# Interface mutations in a nanobody designed against a bacterial CXXX repeat peptide modification system protein

Target sequence: MKREKVGVVTKEEGEEILKLYERKLALKEILPSLNSGLLSDEQKNELYEKVLLDTGRTNSAFQLWWDKKSSKYNWKFVENGQWTIDFDTNEIFLVTN

Starting nanobody (VHH) sequence: EVQLVESGGGLVQPGGSLRLSCTASGMTGEIYAMGWYRQAPGNQRELAATILENGDTIYADSVKGRFTISRDKNTVYLQMNSLKPEDTAVYYCHLFAWYRGGNVKEYWGQGTQVTVSS

The predicted pose of the binder on its target:
């Protein structure tokens, strides 16, 4: 696996995607809490639906961030590569096999 | 540490009203859901009402049309109208909060007694 720095985003841009990433993780943790036995089947289904919709919106916003920033900064791209971000430095890396 | 402070419980006649409030003090995360569970003697704790961060609400069928949940910042309110003996329970404030790092925490109040009796 090769990792090449191809860019950097602003502190504000990095905070945007970090918040989206953290929200993705949080929503994933909420789902098992709904099986605690404190909810009726109907309440559980309703809350699952709302959490799943929230997850979908968060995933879409996460993908949109990548689409917008890659268009804004025009980072180096290769087929079968993917971009990653270092949340501490806001550096963008191209990762290839 | 987050603490949930409940108030508003008490003894009321059938058909009466009560308003519960709960404030989350010490919040350093964000509220995902905040609301009320209730537990009658000999029963499991069950959801009565909750309000999500976007304002969406979920009610137990047994309280729909009689209870209204609302939230102002870190305080949640439960307006309980047309109370019935079946509403007698300890009402526990409940909070789903999420934090930096993607962690989720669940918090419970100590409970406030609601008694509906002739």
């Amino acid at each position: 696996m090769k990792r090449e720095k191809v860019g950097v985003v602003t502190k504000e841009e990095g905070e945007e995607i970090l918040k989206l990433y953290e929200r993705k993780l949080a929503l994933k943790e909420i789902l098992p809490s709904l099986n605690s036995g404190l909810l009726s089947d109907e309440q559980k289904n309703e809350l699952y639906e709302k959490v799943l919709l929230d997850t979908g919106r968060t995933n879409s916003a996460f993908q949109l961030w990548w689409d917008k920033k890659s268009s804004k900064y025009n980072w180096k791209f290769v087929e079968n590569g993917q971009w990653t971000i270092d949340f501490d430095t806001n550096e963008i890396f191209l990762v290839t096999n | 540490e987050v603490q949930l402070v409940e108030s508003g419980g008490g003894l009321v006649q059938p058909g009466g009203s009560l308003r519960l409030s709960c404030t989350a003090s010490g919040m350093t995360g964000e509220i995902y859901a905040m609301g009320w569970y209730r537990q009658a003697p000999g029963n499991q704790r069950e959801l009565a009402a909750t309000i999500l961060e976007n304002g969406d609400t979920i009610y137990a069928d047994s309280v729909k049309g009689r209870f209204t949940i609302s939230r102002d910042k870190n305080t949640v309110y439960l307006q309980m109208n047309s109370l019935k003996p079946e509403d007698t329970a300890v009402y526990y404030c409940h909070l789903f909060a999420w934090y930096r790092g993607g962690n989720v925490k669940e918090y419970w109040g100590q409970g406030t007694q609601v008694t509906v009796s002739s």

The site on the CXXX repeat peptide modification system protein comprised two helical stretches and the loop between them. On the first stretch, target Ala26, Leu27 and Ile30 lay among the charged Glu22, Arg23 and Glu29. The target loop presented Leu38 and Leu39, and on the second stretch target Leu47 and Val51 lay among Gln43, Glu46, Lys50 and Asp54. The binder's CDR3 covered the first stretch and CDR2 mainly the second, while CDR1 reached both and the framework met the loop.

Residues are numbered sequentially along each chain, not by an antibody scheme. Each round mutated the parent, meaning the best binder design so far. All structures and binding changes were computed, not measured.

## 1. Glu30Tyr

The Glu30Tyr variant was predicted to associate with the target about as readily as the parent. In CDR1, Glu30 had formed a salt bridge with target Lys19, and the tyrosine rested against that same lysine. Either packing made up for the lost charge pair or neither contact mattered much. The mutation was not kept.

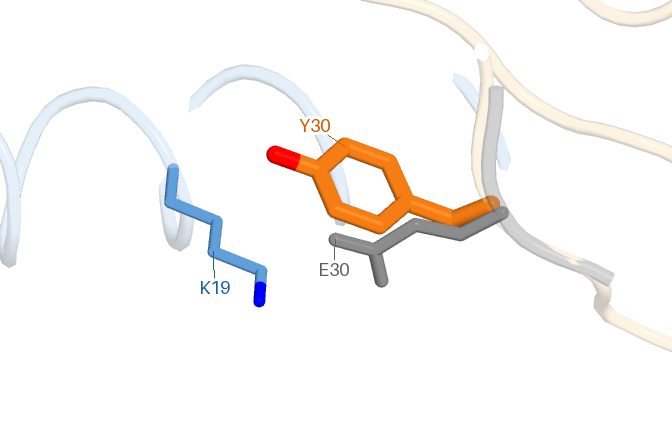
Glu30Tyr beside target Lys19, with the old side chain in gray, the new one in orange and the target residue in blue. Throughout, dashed lines are the polar contacts of just the one model drawn; the text goes by what most predictions agree on, which may be fewer bonds.

## 2. Tyr32Asn

The Tyr32Asn variant was predicted to bind far less strongly than the parent and was dropped. Tyr32 of CDR1 had spanned both helical stretches, lying against target Leu27, Ile30 and Val51 and hydrogen-bonding to Asp54. The variant could not be placed reliably, but a short, polar asparagine would presumably leave this hydrophobic patch uncovered.

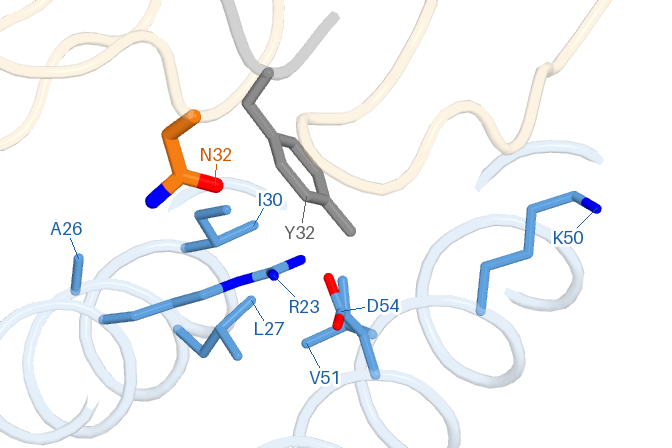
Tyr32Asn among target residues including Leu27, Ile30, Val51 and Asp54.

## 3. Glu30Asp + Ile58Phe

Glu30Asp + Ile58Phe was a predicted setback, and the parent stood. The shorter Asp30 lost the salt bridge to target Lys19. In CDR2, Ile58 had contacted target Glu46, Leu47 and Lys50, whereas phenylalanine met Gln43 and Glu46. Binder Leu52 and Asp56 also stopped packing against target Lys50, as did binder Leu47 against target Gln43. The rigid ring may have displaced its neighbors, although the two mutations' effects could not be separated.

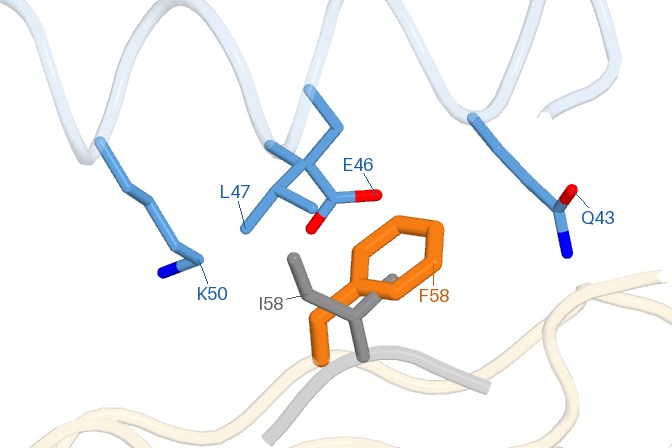
Ile58Phe with target Gln43, Glu46, Leu47 and Lys50.

## 4. Gly102Ala

The Gly102Ala variant was expected to associate less readily than the parent and was set aside. Gly102 of CDR3 had only grazed target Glu22, Leu25, Ala26 and Glu29. Alanine packed against target Leu25, but binder Val104 lost its backbone hydrogen bond to target Glu29, and binder Trp98 its contact with target Lys19. Even a methyl group seemed to shift the loop on the helix.

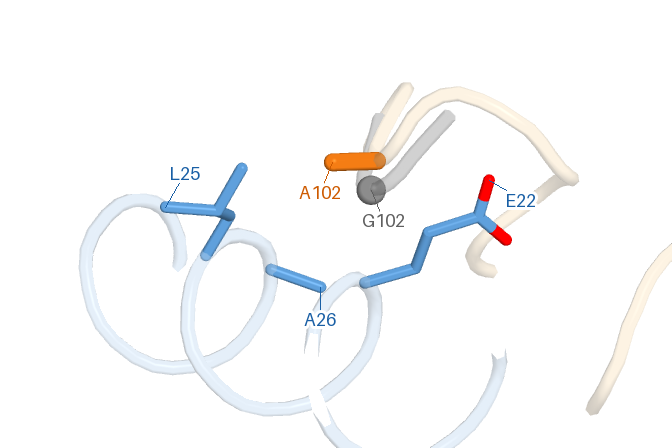
Gly102Ala with target Glu22, Leu25 and Ala26.

## 5. Arg100Trp

For Arg100Trp, computed binding was weaker than the parent's, so arginine was retained. This CDR3 residue had both lain against target Glu22 and formed a salt bridge with it. No dependable binding geometry emerged for the variant. A likely cause was that tryptophan, though large, offers no positive charge to the carboxylate.

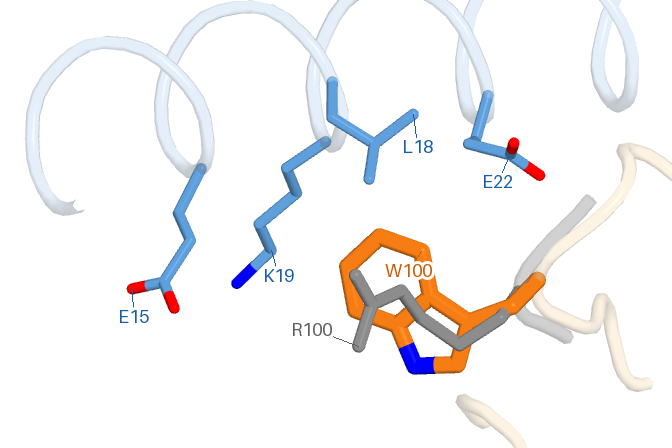
Arg100Trp with target Glu15, Leu18, Lys19 and Glu22.

## 6. Ile58Arg

Ile58Arg amounted to a large predicted setback and was discarded. Isoleucine had fitted against target Glu46, Leu47 and Lys50, while the variant's placement was uncertain. Although arginine might in principle pair with target Glu46, putting a positive charge beside that leucine and lysine probably cost more.

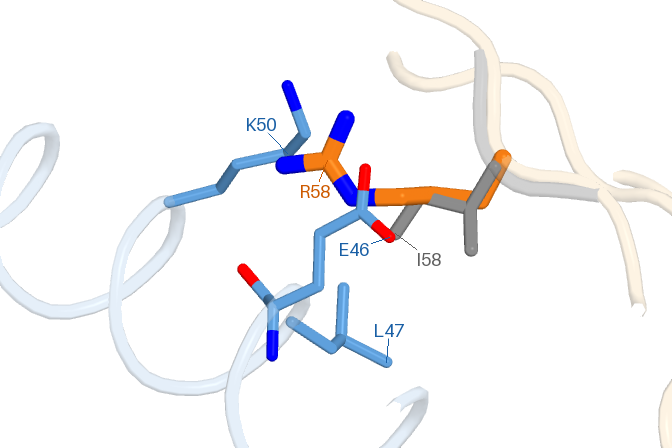
Ile58Arg, laid onto the parent's pose, with target Glu46, Leu47 and Lys50.

## 7. Gly101Arg + Val104Gln

The Gly101Arg + Val104Gln variant was predicted to associate less readily than the parent and was not adopted. In CDR3, the Gly101 backbone had hydrogen-bonded to target Glu22. Binder Val104 had covered target Ala26, Glu29 and Ile30, with a backbone hydrogen bond to that glutamate. The new contacts could not be established. Lost glycine flexibility, a polar amide on a partly hydrophobic surface, or both could have been responsible.

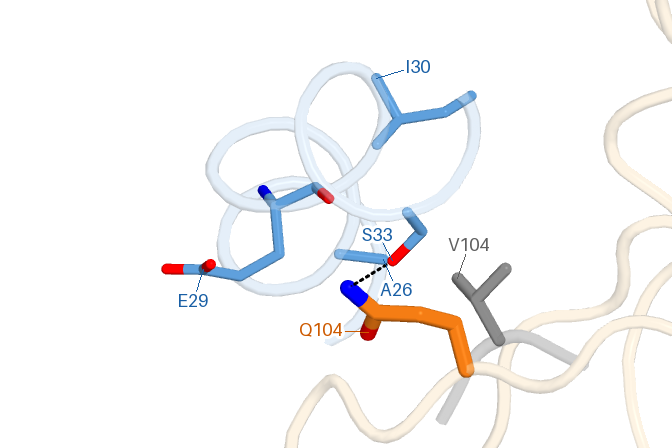
Val104Gln with target Ala26, Glu29, Ile30 and Ser33.

## 8. Glu53Gln + Ile58Met

The Glu53Gln + Ile58Met variant was modelled as binding more strongly and became the parent. In CDR2, Glu53 had formed a salt bridge with target Arg23 but sat near the like charge of target Asp54. Glutamine held the arginine through a hydrogen bond without that repulsion. Methionine kept the contacts with target Glu46 and Leu47 and exchanged Lys50 for Gln43. Binder Tyr32 gained packing against target Arg23, while binder Leu47 lost its backbone hydrogen bond to target Gln43. The gain could not be assigned to either mutation alone.

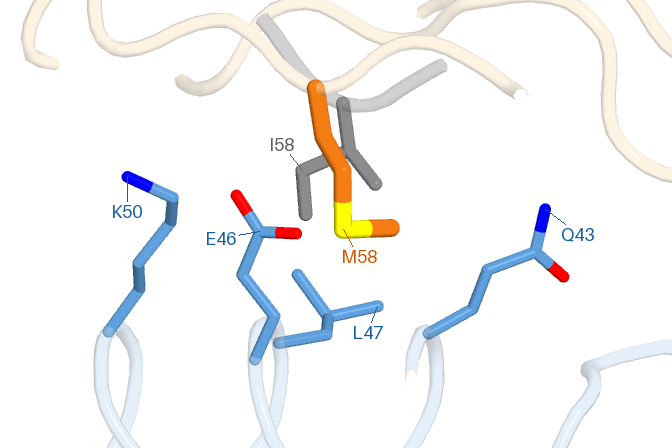
Ile58Met with target Gln43, Glu46, Leu47 and Lys50.

## 9. Met58Asn

The prediction for Met58Asn was a setback, and methionine stayed. Asparagine still touched target Glu46 and Leu47 but no longer reached Gln43. Binder Leu52 lost its packing against target Lys50, and binder Gln44 its hydrogen bond to the target Gly37 backbone. A new salt bridge from binder Lys64 to target Glu46 apparently did not make up for the smaller nonpolar surface.

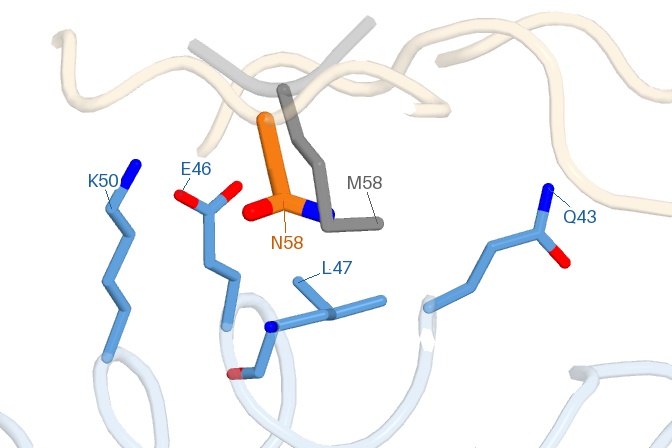
Met58Asn with target Gln43, Glu46, Leu47 and Lys50.

## 10. Trp98Ser

The Trp98Ser variant was expected to associate far less readily than the parent and was rejected. Trp98 of CDR3 had stretched across target Lys19, Glu22, Arg23 and Ala26, whereas serine merely brushed Ala26. The salt bridge from binder Glu30 to target Lys19 also disappeared. Removing the ring probably left a gap over the first helical stretch.

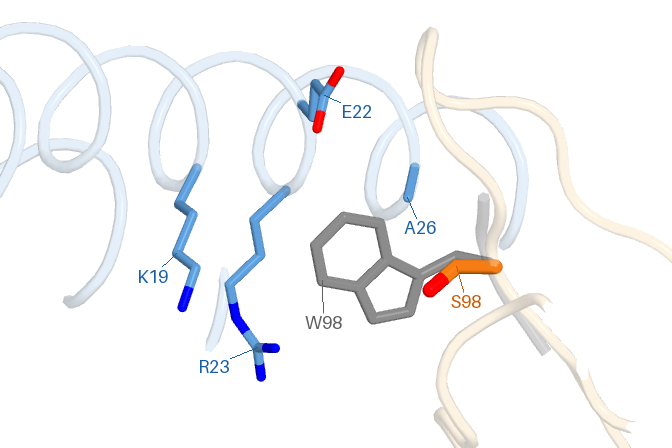
Trp98Ser with target Lys19, Glu22, Arg23 and Ala26.

## 11. Thr57Ser

With Thr57Ser, predicted binding was about as strong as that of the parent, which was retained. Thr57 of CDR2 had made only glancing contact with target Glu46 and Lys50, and serine grazed just the lysine. Binder Gln44 lost its hydrogen bond to the target Gly37 backbone, suggesting that neither this bond nor the threonine methyl was essential.

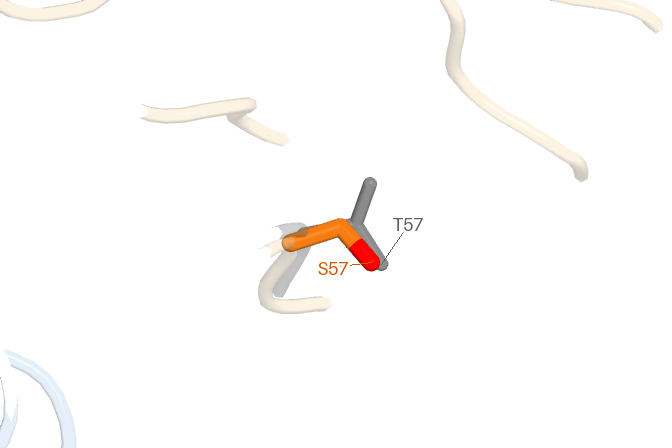
Thr57Ser, with no target residue near enough to be drawn.

## 12. Trp98Phe

Trp98Phe was a predicted improvement and was carried forward. Tryptophan had lain on target Ala26 and the charged Lys19, Glu22 and Arg23, whereas phenylalanine settled on target Ala26, Leu27 and Ile30. Binder Phe96 also gained contact with target Ile30. Binder Glu30 switched its salt bridge from target Lys19 to Arg23, and binder Arg100 lost its packing against target Glu22 while keeping the charge pair. The smaller ring appeared to fit the hydrophobic patch better while still supplying the bulk that serine lacked.

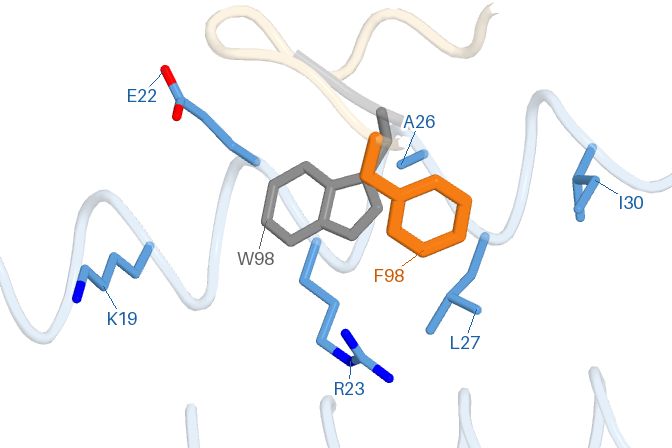
Trp98Phe with target Lys19, Glu22, Arg23, Ala26, Leu27 and Ile30.

## 13. Met58Ile

The Met58Ile variant was computed to associate about as readily as the parent, so methionine remained. Restoring isoleucine traded target Gln43 for Lys50 and preserved contact with target Glu46 and Leu47. The backbone of binder Leu47 gained hydrogen bonds to target Gln43 and the target Leu38 backbone, without evident benefit. Either nonpolar side chain seemed adequate.

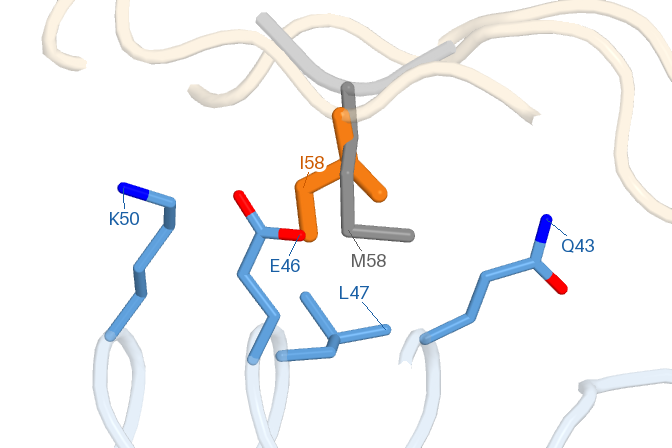
Met58Ile with target Gln43, Glu46, Leu47 and Lys50.

## 14. Met58Ser

The Met58Ser variant was predicted to bind less strongly than the parent and was dropped. Serine touched and hydrogen-bonded to target Glu46 but gave up target Gln43 and Leu47. Binder Asp56 lost its salt bridge to target Lys50, and binder Gln44 its bond to target Gly37. Gains elsewhere, including binder Thr50 against target Leu47 and binder Lys64 paired with target Glu46, did not compensate. As with asparagine, a small polar residue seemed a poor substitute for hydrophobic packing.

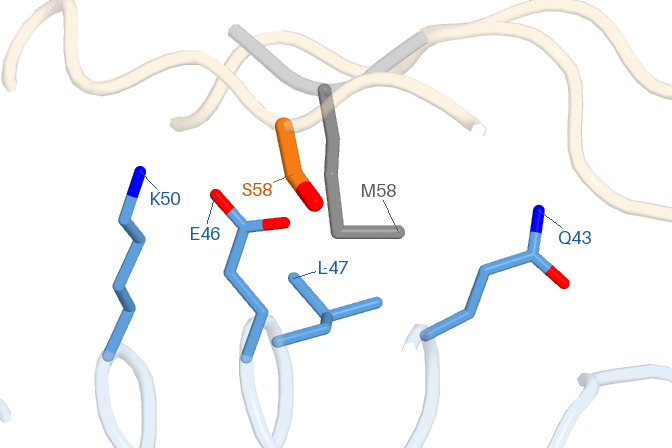
Met58Ser with target Gln43, Glu46, Leu47 and Lys50.

## 15. Gly102His

Gly102His produced a large setback in predicted binding, and glycine was kept. Where glycine had skimmed the helix, histidine pressed against target Glu22 and Leu25 and hydrogen-bonded to Glu29. These added contacts did not explain the result. Taken with the alanine variant, it suggested that the loop needed glycine's small size or backbone freedom.

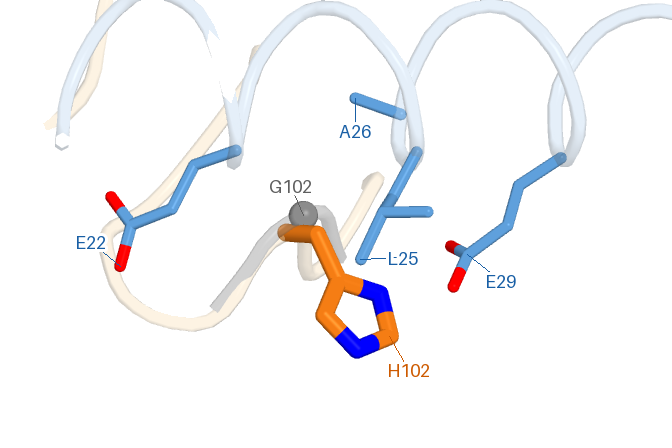
Gly102His with target Glu22, Leu25, Ala26 and Glu29.

## 16. Ala33Leu

The Ala33Leu variant was predicted to associate more readily than the parent and replaced it. Ala33 of CDR1 had made no consistent contact with the target, and leucine only just reached target Leu47. In the framework, binder Gln44 gained packing against target Leu38. These small changes did not fully account for the gain; leucine may have filled spare space or steadied the neighboring binder loops.

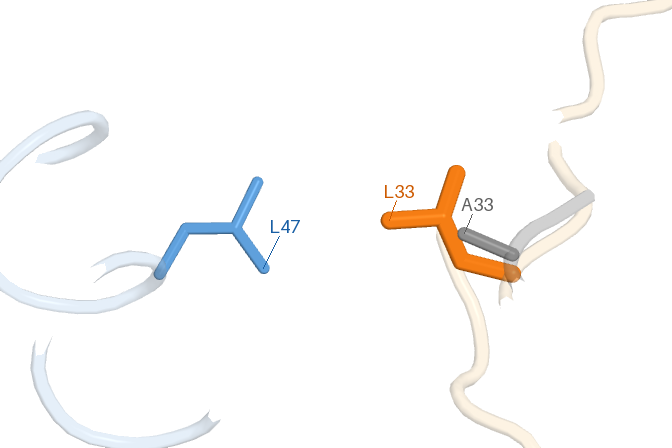
Ala33Leu with target Leu47.

## 17. Asn103Leu

For Asn103Leu, modelled binding roughly matched the parent's, and the mutation was not kept. Asn103 of CDR3 had lightly touched target Glu29, and leucine found no lasting partner. This side chain probably contributed little to the interface.

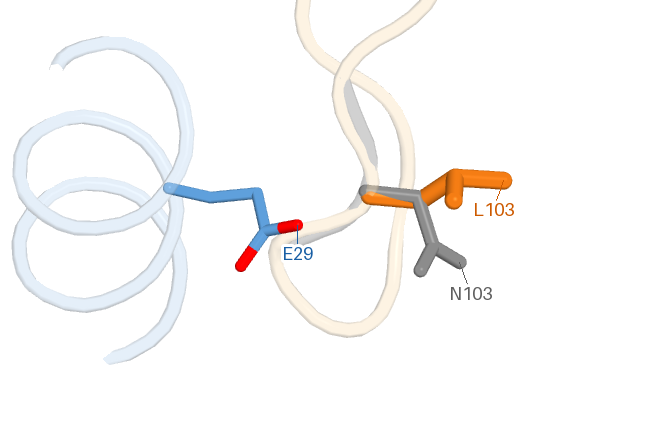
Asn103Leu with target Glu29.

## 18. Met58Ile

Met58Ile, now in a parent carrying Leu33, was predicted to be a neutral change, and methionine stayed. Isoleucine again contacted target Glu46, Leu47 and Lys50 in place of Gln43, Glu46 and Leu47. Nonpolar coverage of the shared central residues seemed to matter more than which flank was reached.

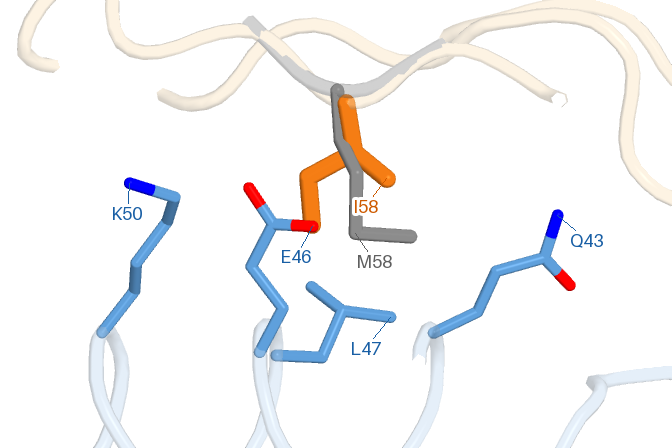
Met58Ile beside target Gln43, Glu46, Leu47 and Lys50.

## 19. Gln53Glu

The Gln53Glu variant was expected to associate about as readily as the parent, which stood. Glutamate turned the hydrogen bond with target Arg23 back into a salt bridge but returned a negative charge near target Asp54, and the effects may have cancelled. Each mutation from round 8 had thus been reversed singly in a later parent without clear loss, leaving the source of that gain unresolved.

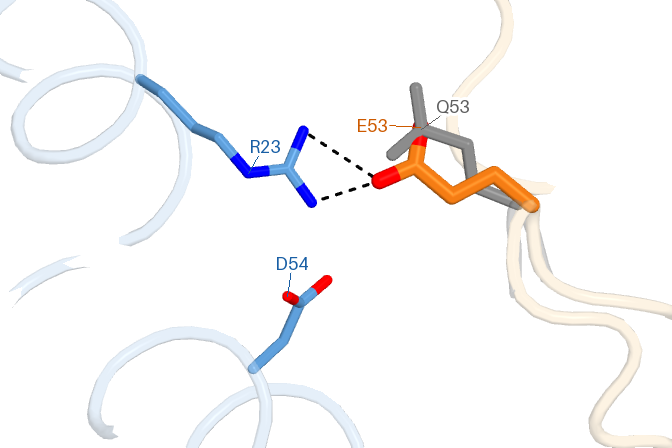
Gln53Glu with target Arg23 and Asp54.

## Final design

The best design was the parent established in round 16, carrying Ala33Leu + Glu53Gln + Ile58Met + Trp98Phe. It was predicted to bind far more strongly than the starting nanobody, and its interface was modelled with confidence.

Final sequence: EVQLVESGGGLVQPGGSLRLSCTASGMTGEIYLMGWYRQAPGNQRELAATILQNGDTMYADSVKGRFTISRDKNTVYLQMNSLKPEDTAVYYCHLFAFYRGGNVKEYWGQGTQVTVSS

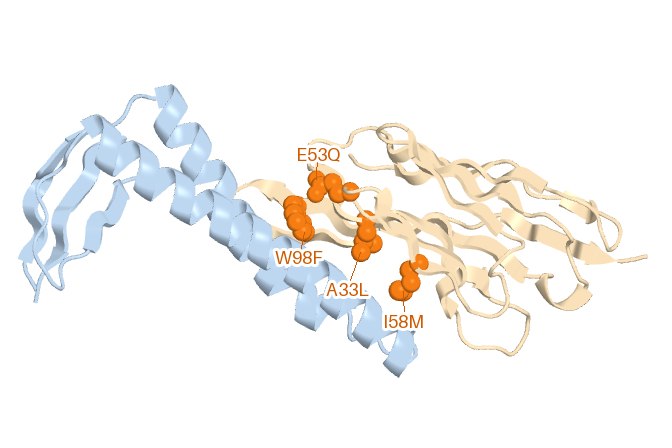
The whole final complex, with the target in pale blue, the binder in pale orange and the side chains that differ from the start as orange spheres.

## What the predictions favored

The predictions favored aromatic coverage of the hydrophobic patch around target Ala26, Leu27 and Ile30. Binder Tyr32 linked this patch to target Val51 and Asp54, and phenylalanine served better than tryptophan at binder position 98. Near target Leu47, the preferred binder residues were methionine or isoleucine at position 58 and leucine over alanine at position 33.

Along the first helical stretch, the favored CDR3 kept Arg100 paired with target Glu22 and glycine at position 102. It also kept Gly101 and Val104, which were tested only together. Binder Tyr37, Gln44, Arg45, Leu47 and Trp108 covered the target loop, and binder Asp56 paired with target Lys50, but none of these was mutated. Binder position 53 accepted glutamine or glutamate opposite target Arg23, and Glu30Tyr, Thr57Ser and Asn103Leu were tolerated.

By these predictions, the binder changes to avoid were small polar residues at positions 32 and 98, arginine or short polar residues at 58, tryptophan in place of Arg100, and added bulk at 102, even when that bulk created new contacts.